# Tuning a helical minibinder against a DUF1642 protein

The starting design is a 91-residue helical minibinder set against an acidic, largely β-strand face of a DUF1642 domain-containing protein from Bacteroidota. All structures and binding outcomes here are computational predictions, not measurements.

Target sequence: MVKITDLKVGDVVRVIDEGIERDGIVEELSREDNMACVFNGVQEFWYTPEEIIPVPLTEKELLMLGFERENTEDGVKYMRGPFRVLVHDPGNYTKLDVWYREDRRHFEHPLYVHELQNHYLQMTKVPLEKPLTQ

Starting binder: SSRELAEVMRFEQKYPVAMAELIESDPEAKDQLRKLFGSPEAFEEFLEMLRTGKSSGREILRFIKEHVPPEHRAMFIKVLFRLVREYRASQ

This is the structural model for those sequences.
Amino acid sequence: MVKITDLKVGDVVRVIDEGIERDGIVEELSREDNMACVFNGVQEFWYTPEEIIPVPLTEKELLMLGFERENTEDGVKYMRGPFRVLVHDPGNYTKLDVWYREDRRHFEHPLYVHELQNHYLQMTKVPLEKPLTQ
Amino acid sequence: SSRELAEVMRFEQKYPVAMAELIESDPEAKDQLRKLFGSPEAFEEFLEMLRTGKSSGREILRFIKEHVPPEHRAMFIKVLFRLVREYRASQ
């Protein structure tokens, strides 16, 4: 489960609704009520932390977020404008490089999608959201 | 509790109008909910929001927080949750 204090509007999460997992996007937060309002692909509902699952960052999620894939000598690179993610060993997301211009960060652990969204915002000063045309 | 509130809100969103019908069909619950609201006029407005089924979960939650005094909110939520639970048990 995820803490409400770890989320922002626009974050990609999964929700469990009557035993069914759905991908969703955080629309509003209520820290007072310990709930997040999430659009689950059909409509928005309020969910508690026990019902919200962080989404592991993999190729599917990078492509969904509008990254373009490129094979390179050093692994698979995913690009969204000047923002880059390098997966050194294809299919293995336990080691990642993430960079924007001169700011390069190395992770020795998997990231969740919302954590990548946080890094993207910190590094580019623009939120990472699903492209409207994709 | 947050769980109870989330379940009440999702019920209203999944089955529009149903919550209003549950309240109207239980006069004791309706009277209890009315007394927990800050004013009778706001309570009637709340019922109209539920009857139309067109308000978002965010709008409904804001209305409850704006018009149900903080000291009454836990009981207000519990009454609504009881109605939902009884409805589900009858299905």
């Amino acid at each position: 489960m995820v803490k409400i204090t770890d989320l922002k509007v626009g974050d990609v999460v999964r929700v469990i609704d009557e035993g069914i997992e759905r991908d969703g996007i955080v629309e509003e937060l209520s820290r007072e009520d310990n709930m997040a309002c999430v659009f689950n692909g059909v409509q928005e509902f309020w969910y508690t932390p026990e019902e919200i699952i962080p989404v592991p960052l993999t190729e599917k999620e990078l492509l969904m977020l509008g990254f373009e894939r490129e094979n390179t000598e050093d692994g698979v690179k995913y690009m969204r404008g000047p923002f880059r993610v390098l997966v050194h060993d294809p299919g293995n997301y336990t080691k990642l490089d993430v960079w924007y211009r001169e700011d390069r960060r190395h992770f020795e652990h998997p990231l969740y999608v919302h954590e990548l969204q946080n890094h993207y915002l910190q590094m580019t000063k623009v939120p990472l959201e699903k492209p409207l045309t994709q | 509790s947050s769980r109870e509130l989330a379940e009440v809100m999702r019920f209203e969103q999944k089955y529009p109008v149903a919550m209003a019908e549950l309240i109207e069909s239980d006069p004791e619950a309706k009277d209890q909910l009315r007394k927990l609201f800050g004013s009778p006029e706001a309570f009637e407005e709340f019922l109209e929001m539920l009857r139309t089924g067109k308000s978002s979960g965010r709008e409904i939650l804001r209305f409850i927080k704006e018009h149900v005094p903080p000291e009454h909110r836990a009981m207000f939520i519990k009454v609504l949750f009881r109605l939902v639970r009884e409805y589900r048990a009858s299905q």

Binder helix 1 lies along the target strand running from Glu44 to Tyr47, with binder Arg10 and Gln13 hydrogen bonding to its backbone. Binder Met9, together with Arg58 and Leu61 from helix 5, gathers around target Trp46. Farther out, binder Lys14, Arg62, Lys65 and Arg73 pair with target carboxylates.

Each candidate is built from and compared with the best design so far, called the parent. All changes are in the binder.

## 1. Q13G and L61D

Binder Gln13 hydrogen bonds to the backbone of target Glu44 and rests on target Phe45, while binder Leu61 lies against target Trp46. Predicted binding is greatly reduced, and the candidate cannot be placed reliably. Glycine removes a side chain and aspartate brings charge to a hydrophobic contact, so either could be responsible.

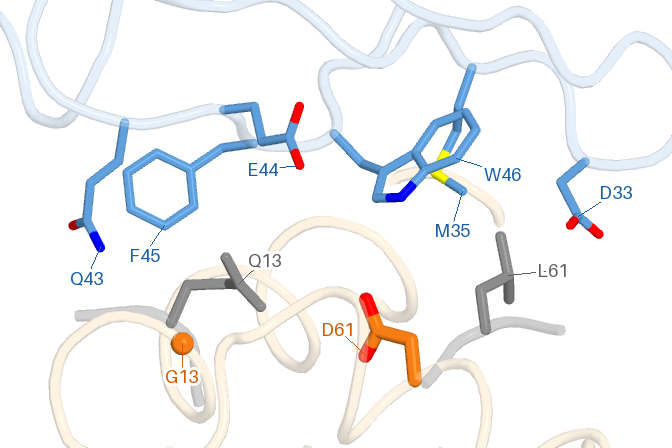
Q13G and L61D near target Glu44, Phe45 and Trp46, with old side chains gray, new ones orange and target residues blue. Here and below, any dashes link polar atoms that lie close in one sampled model; only those that persist from model to model count as bonds in the text.

## 2. R58Y and R62N

Both of these helix 5 arginines form salt bridges with target Glu28. Binder Arg58 also pairs with target Glu44 and lies across target Cys37 and Trp46. Computed binding goes down sharply, leaving no trustworthy arrangement to inspect. Removing positive charge opposite an acidic patch is the likely cost.

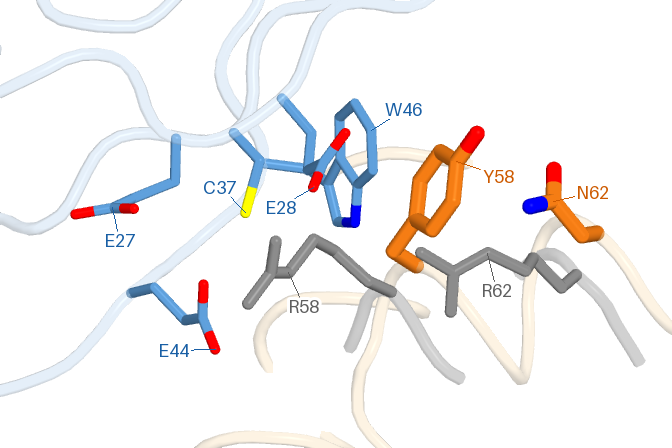
R58Y and R62N beside target Glu28, Cys37, Glu44 and Trp46.

## 3. R62A and R73M

In the parent, binder Arg62 pairs with target Glu28, and binder Arg73, on helix 6, with target Glu32. Predicted binding is reduced. Neither replacement keeps a steady hold on the target, which suggests that at least one of these outer charges is useful.

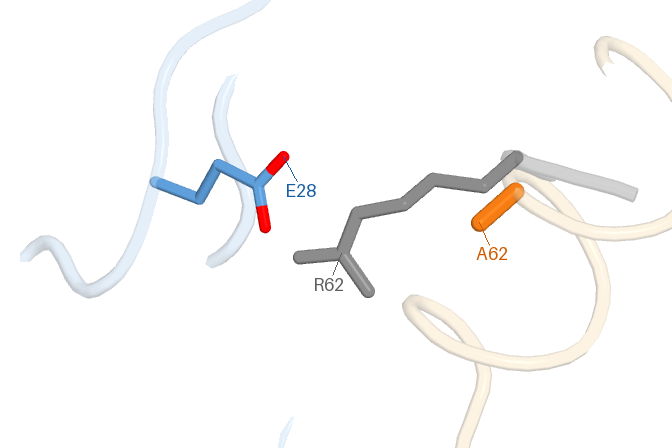
R62A opposite target Glu28.

## 4. R58K and R62L

These changes again replace the binder arginines facing target Glu28, this time retaining a charge at position 58. Computed binding goes down. Binder Lys58 still pairs with target Glu28 but misses target Cys37, Glu44 and Trp46, and binder Leu62 makes no lasting contact. Binder Leu61 and Arg73 also lose their partners. Lysine may be unable to span what arginine's broad guanidinium does, though the charge lost at 62 could matter too.

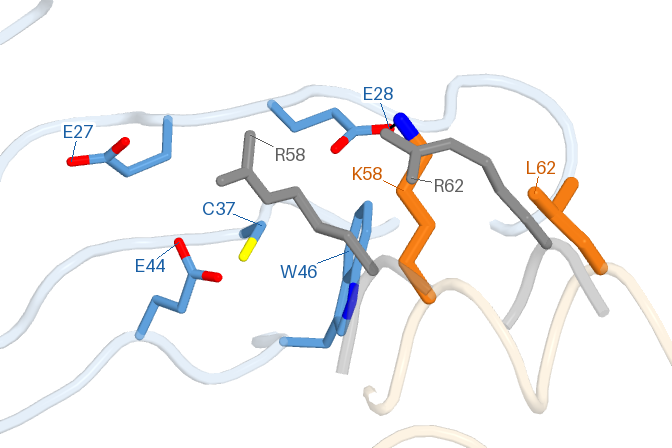
R58K and R62L with target Glu28, Cys37, Glu44 and Trp46.

## 5. K14R and L61R

Binder Lys14, on helix 1, bridges target Asp17 and Glu18 and touches target Phe45, while binder Leu61 sits on target Trp46. The pair reduces predicted binding.

Binder Arg14 reproduces the lysine's contacts. Binder Arg61 stays on the tryptophan and adds salt bridges to target Glu28 and Asp33, but binder Arg58 no longer nestles against target Glu28 and Cys37. The arginine at 61 may be crowding its neighbor, a reminder that new salt bridges need not mean a better interface.

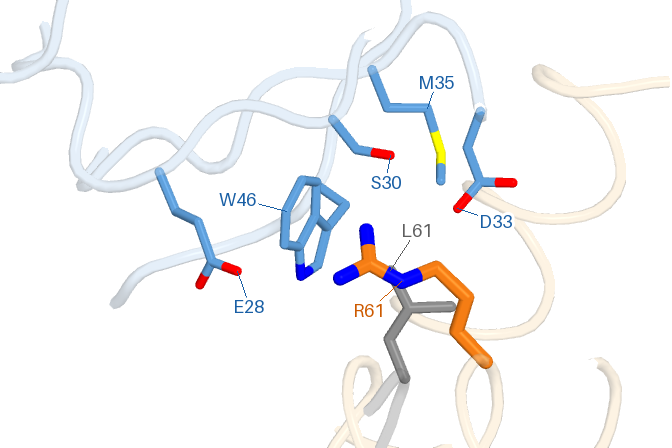
L61R among target Glu28, Asp33, Met35 and Trp46.

## 6. R10Y and S56D

Binder Arg10 lies against target Phe45 and Tyr47, hydrogen bonds to the backbone of target Trp46 and pairs with target Glu51. Binder Ser56, in a loop, only grazes target Glu44. Computed binding goes far down, and no dependable pose emerges. Tyrosine cannot supply the salt bridge, and the aspartate may be repelled by target Glu44.

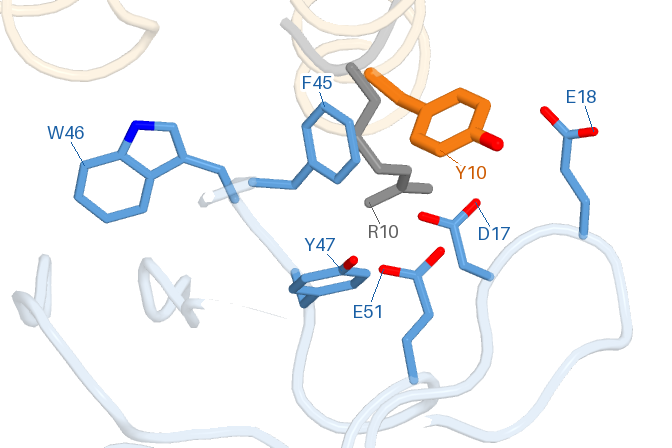
R10Y laid onto the parent's pose, near target Phe45, Trp46, Tyr47 and Glu51.

## 7. A6G and Q13N

Binder Ala6 brushes target Met35, Trp46 and Thr48, and binder Gln13 reaches the backbone of target Glu44. The result is a large reduction in predicted binding, with the binder's placement uncertain. Glycine may loosen helix 1, and asparagine may be too short for the hydrogen bond.

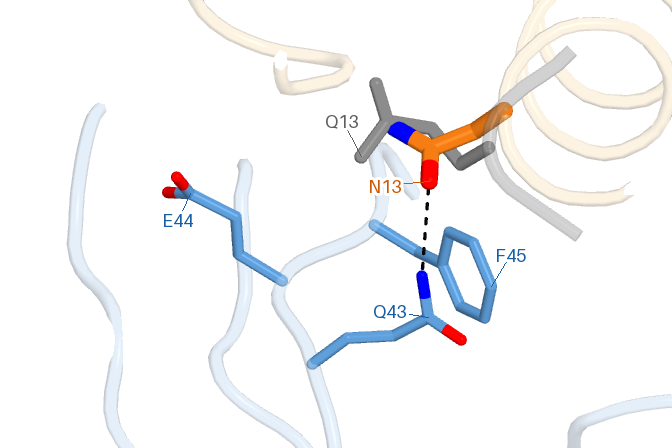
Q13N next to target Gln43, Glu44 and Phe45.

## 8. M9L and V79T

Binder Met9 leans on target Trp46, whereas binder Val79, on helix 6, has no consistent contact with the target. Predicted binding is greatly improved, and this candidate replaces the starting design as parent.

Binder Leu9 meets the same tryptophan and Thr79 stays off the interface, so the contacts do not explain the gain. Leucine is less flexible than methionine and may present a better-defined surface, but the two changes cannot be separated.

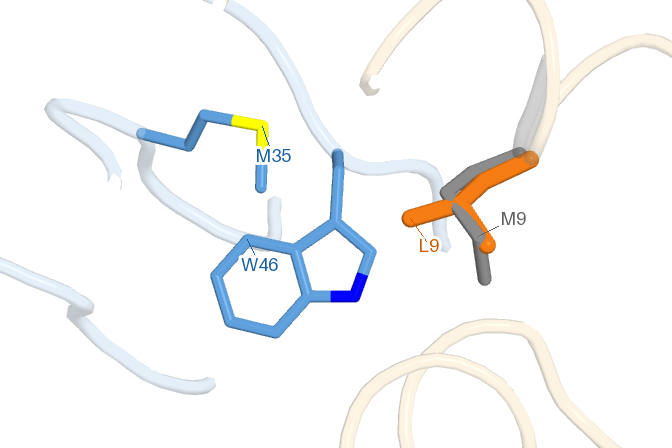
M9L beside target Met35 and Trp46.

## 9. R10H and R62K

Binder Arg10 holds the target strand and pairs with target Glu51, while binder Arg62 pairs with target Glu28. Computed binding goes down steeply. Binder His10 preserves the aromatic contacts and backbone hydrogen bond but not the salt bridge, and binder Lys62 finds no stable partner. The lost ion pairs are the likely cause, histidine being short and mostly neutral.

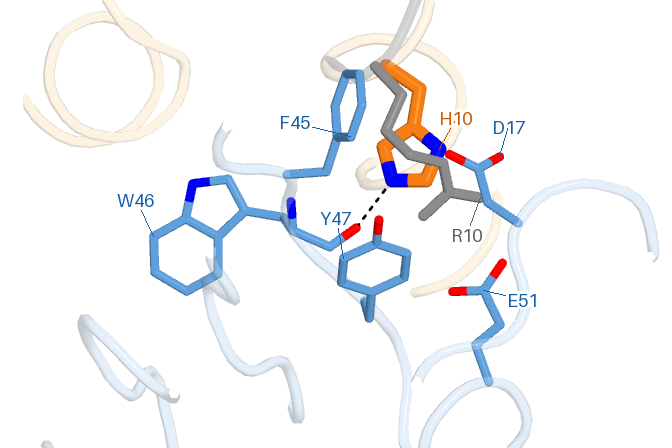
R10H with target Phe45, Trp46, Tyr47 and Glu51.

## 10. L5E and K14R

Early in helix 1, binder Leu5 rests against target Asp33 and Met35. Binder Lys14 bridges target Asp17 and Glu18. Here predicted binding is much reduced. Binder Arg14 keeps the lysine's partners, while binder Glu5 still touches target Met35 but puts a negative charge beside target Asp33. That repulsion is the more plausible culprit.

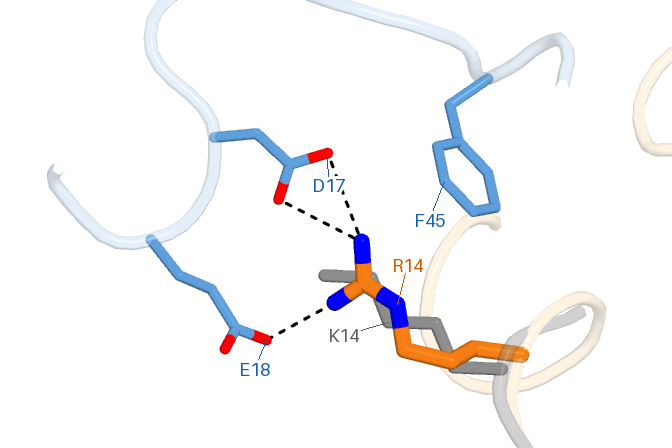
K14R facing target Asp17, Glu18 and Phe45.

## 11. K14R and L80A

The change at binder Lys14, which contacts target Asp17, Glu18 and Phe45, now comes with one at binder Leu80, a helix 6 residue with no regular target partner. Computed binding goes up, and both changes join M9L and V79T in the new parent.

Binder Arg14 has the same partners as before, and Ala80 has none. Elsewhere, binder Leu9 picks up target Met35, while binder Arg62 lets go of target Glu28. Since K14R also appears in two losing candidates, it cannot simply take the credit. A small repacking around binder Ala80 is possible, but the contacts leave the cause open.

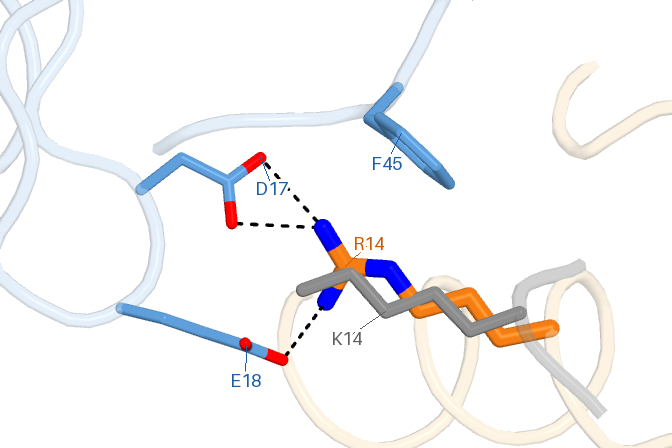
K14R alongside target Asp17, Glu18 and Phe45.

## 12. E12G and A18I

Neither binder Glu12, on helix 1, nor Ala18, on helix 2, steadily engages the target. Predicted binding is essentially unchanged, and the parent stays. The replacements also remain clear of the target, which probably explains the tolerance.

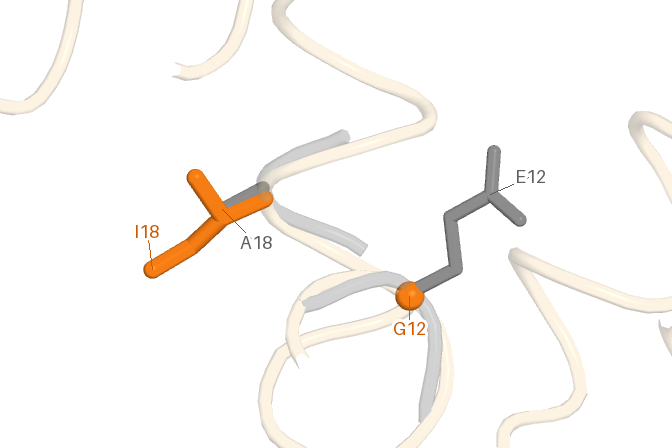
E12G and A18I, with no target residue near enough to draw.

## 13. G57P and V84I

Binder Gly57, on helix 5, hydrogen bonds through its backbone to target Trp46. Binder Val84, on helix 6, lies outside the interface. With these changes, computed binding goes down.

Binder Pro57 keeps that bond and presses on target Glu44, while Ile84 remains uninvolved. However, binder Gln13 loses its hydrogen bond to target Glu44, and binder Leu9 and Arg10 come away from target Met35 and Tyr47, respectively. The proline ring may be nudging helix 1 out of position.

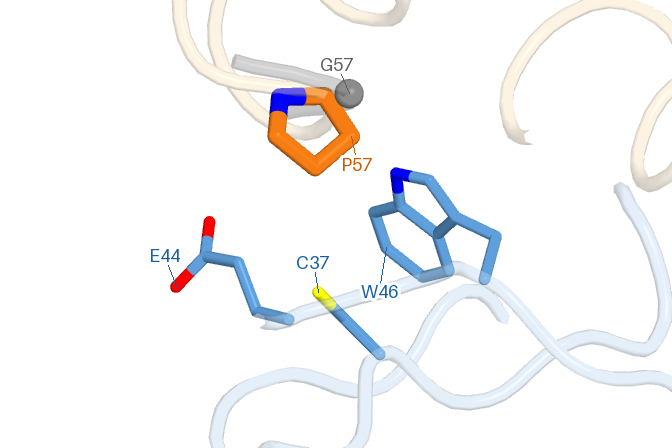
G57P near target Cys37, Glu44 and Trp46.

## 14. E7Q and G57P

Binder Glu7, on helix 1, sits near the like charge of target Glu51, and binder Gly57 bonds to target Trp46. Predicted binding is reduced. Binder Gln7 removes the repulsion, but Pro57 again meets target Glu44, and binder Gln13 again loses its hydrogen bond. The repeated pattern points toward the proline, although it is never tested alone.

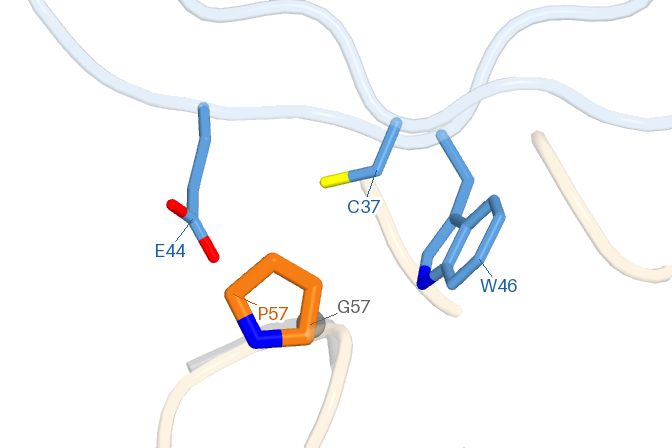
G57P with target Cys37, Glu44 and Trp46.

## 15. A6E and V68A

Binder Ala6 lightly touches target Met35, Trp46, Thr48 and Glu51, while binder Val68, in a loop, has no persistent target contact. Computed binding goes down by a wide margin, with no credible docking arrangement. Glutamate is probably too large for this space and unwelcome beside target Glu51.

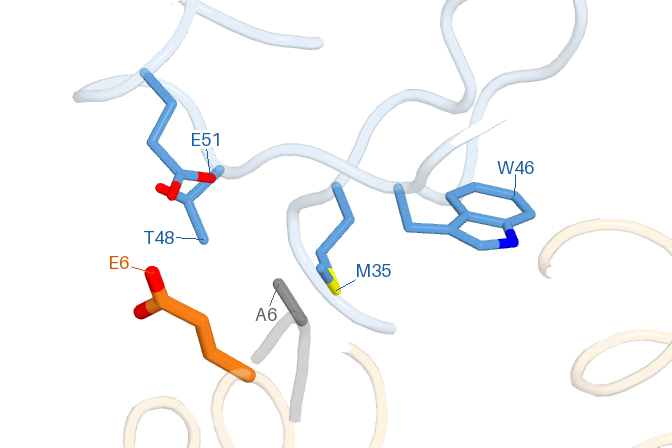
A6E among target Met35, Trp46, Thr48 and Glu51.

## 16. R10L and K65Y

Binder Arg10 grips the target strand and target Glu51. Binder Lys65, on helix 5, hydrogen bonds to target Ser30 and bridges target Glu32 and Asp33. Predicted binding is severely reduced, and the pose is too uncertain to read. Losing positive charge at both acidic sites is a reasonable explanation.

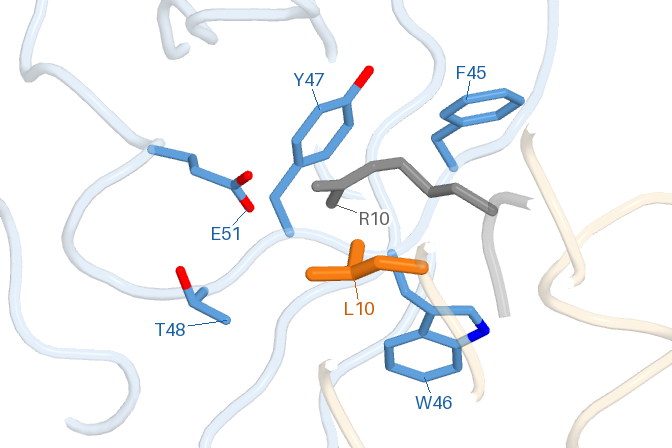
R10L beside target Phe45, Trp46, Tyr47 and Glu51.

## The final design and what the target wants

The best design is candidate 11, carrying M9L, K14R, V79T and L80A. Its predicted binding is greatly improved over the start, and its interface is modelled with confidence.

Final binder: SSRELAEVLRFEQRYPVAMAELIESDPEAKDQLRKLFGSPEAFEEFLEMLRTGKSSGREILRFIKEHVPPEHRAMFIKTAFRLVREYRASQ

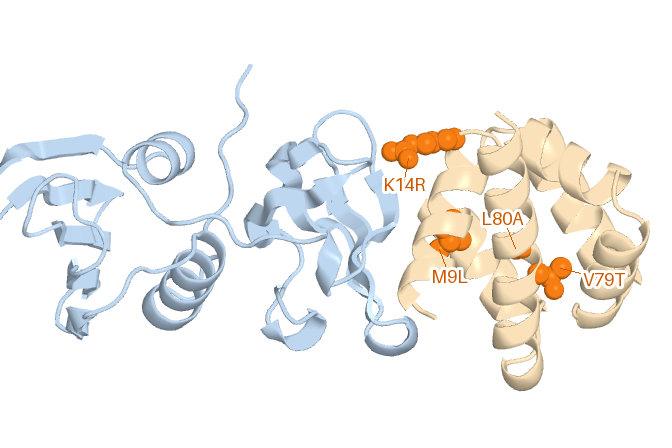
The final complex, with the target pale blue, the binder pale orange and side chains that differ from the start as orange spheres.

The predictions favor a hydrophobic center ringed by positive charge. Binder leucines at 5, 9 and 61 cover target Met35 and Trp46, while binder Arg10 and Gln13 hold the backbone of the target strand. Every candidate replacing either of those last two has far weaker predicted binding, though always with a second change present.

Around that center, the models favor binder Arg58 spanning target Glu28 and Glu44, a basic residue at binder position 14 for target Asp17 and Glu18, and binder Lys65 and Arg73 near target Glu32. Binder positions 6 and 57 appear best left as alanine and glycine.

The predictions argue against adding acids at binder positions 5, 6 or 61, shortening the interface arginines, or trading Leu61 for extra salt bridges. Positions away from the interface deserve attention too, since both predicted gains pair a conservative interface change with a change in helix 6.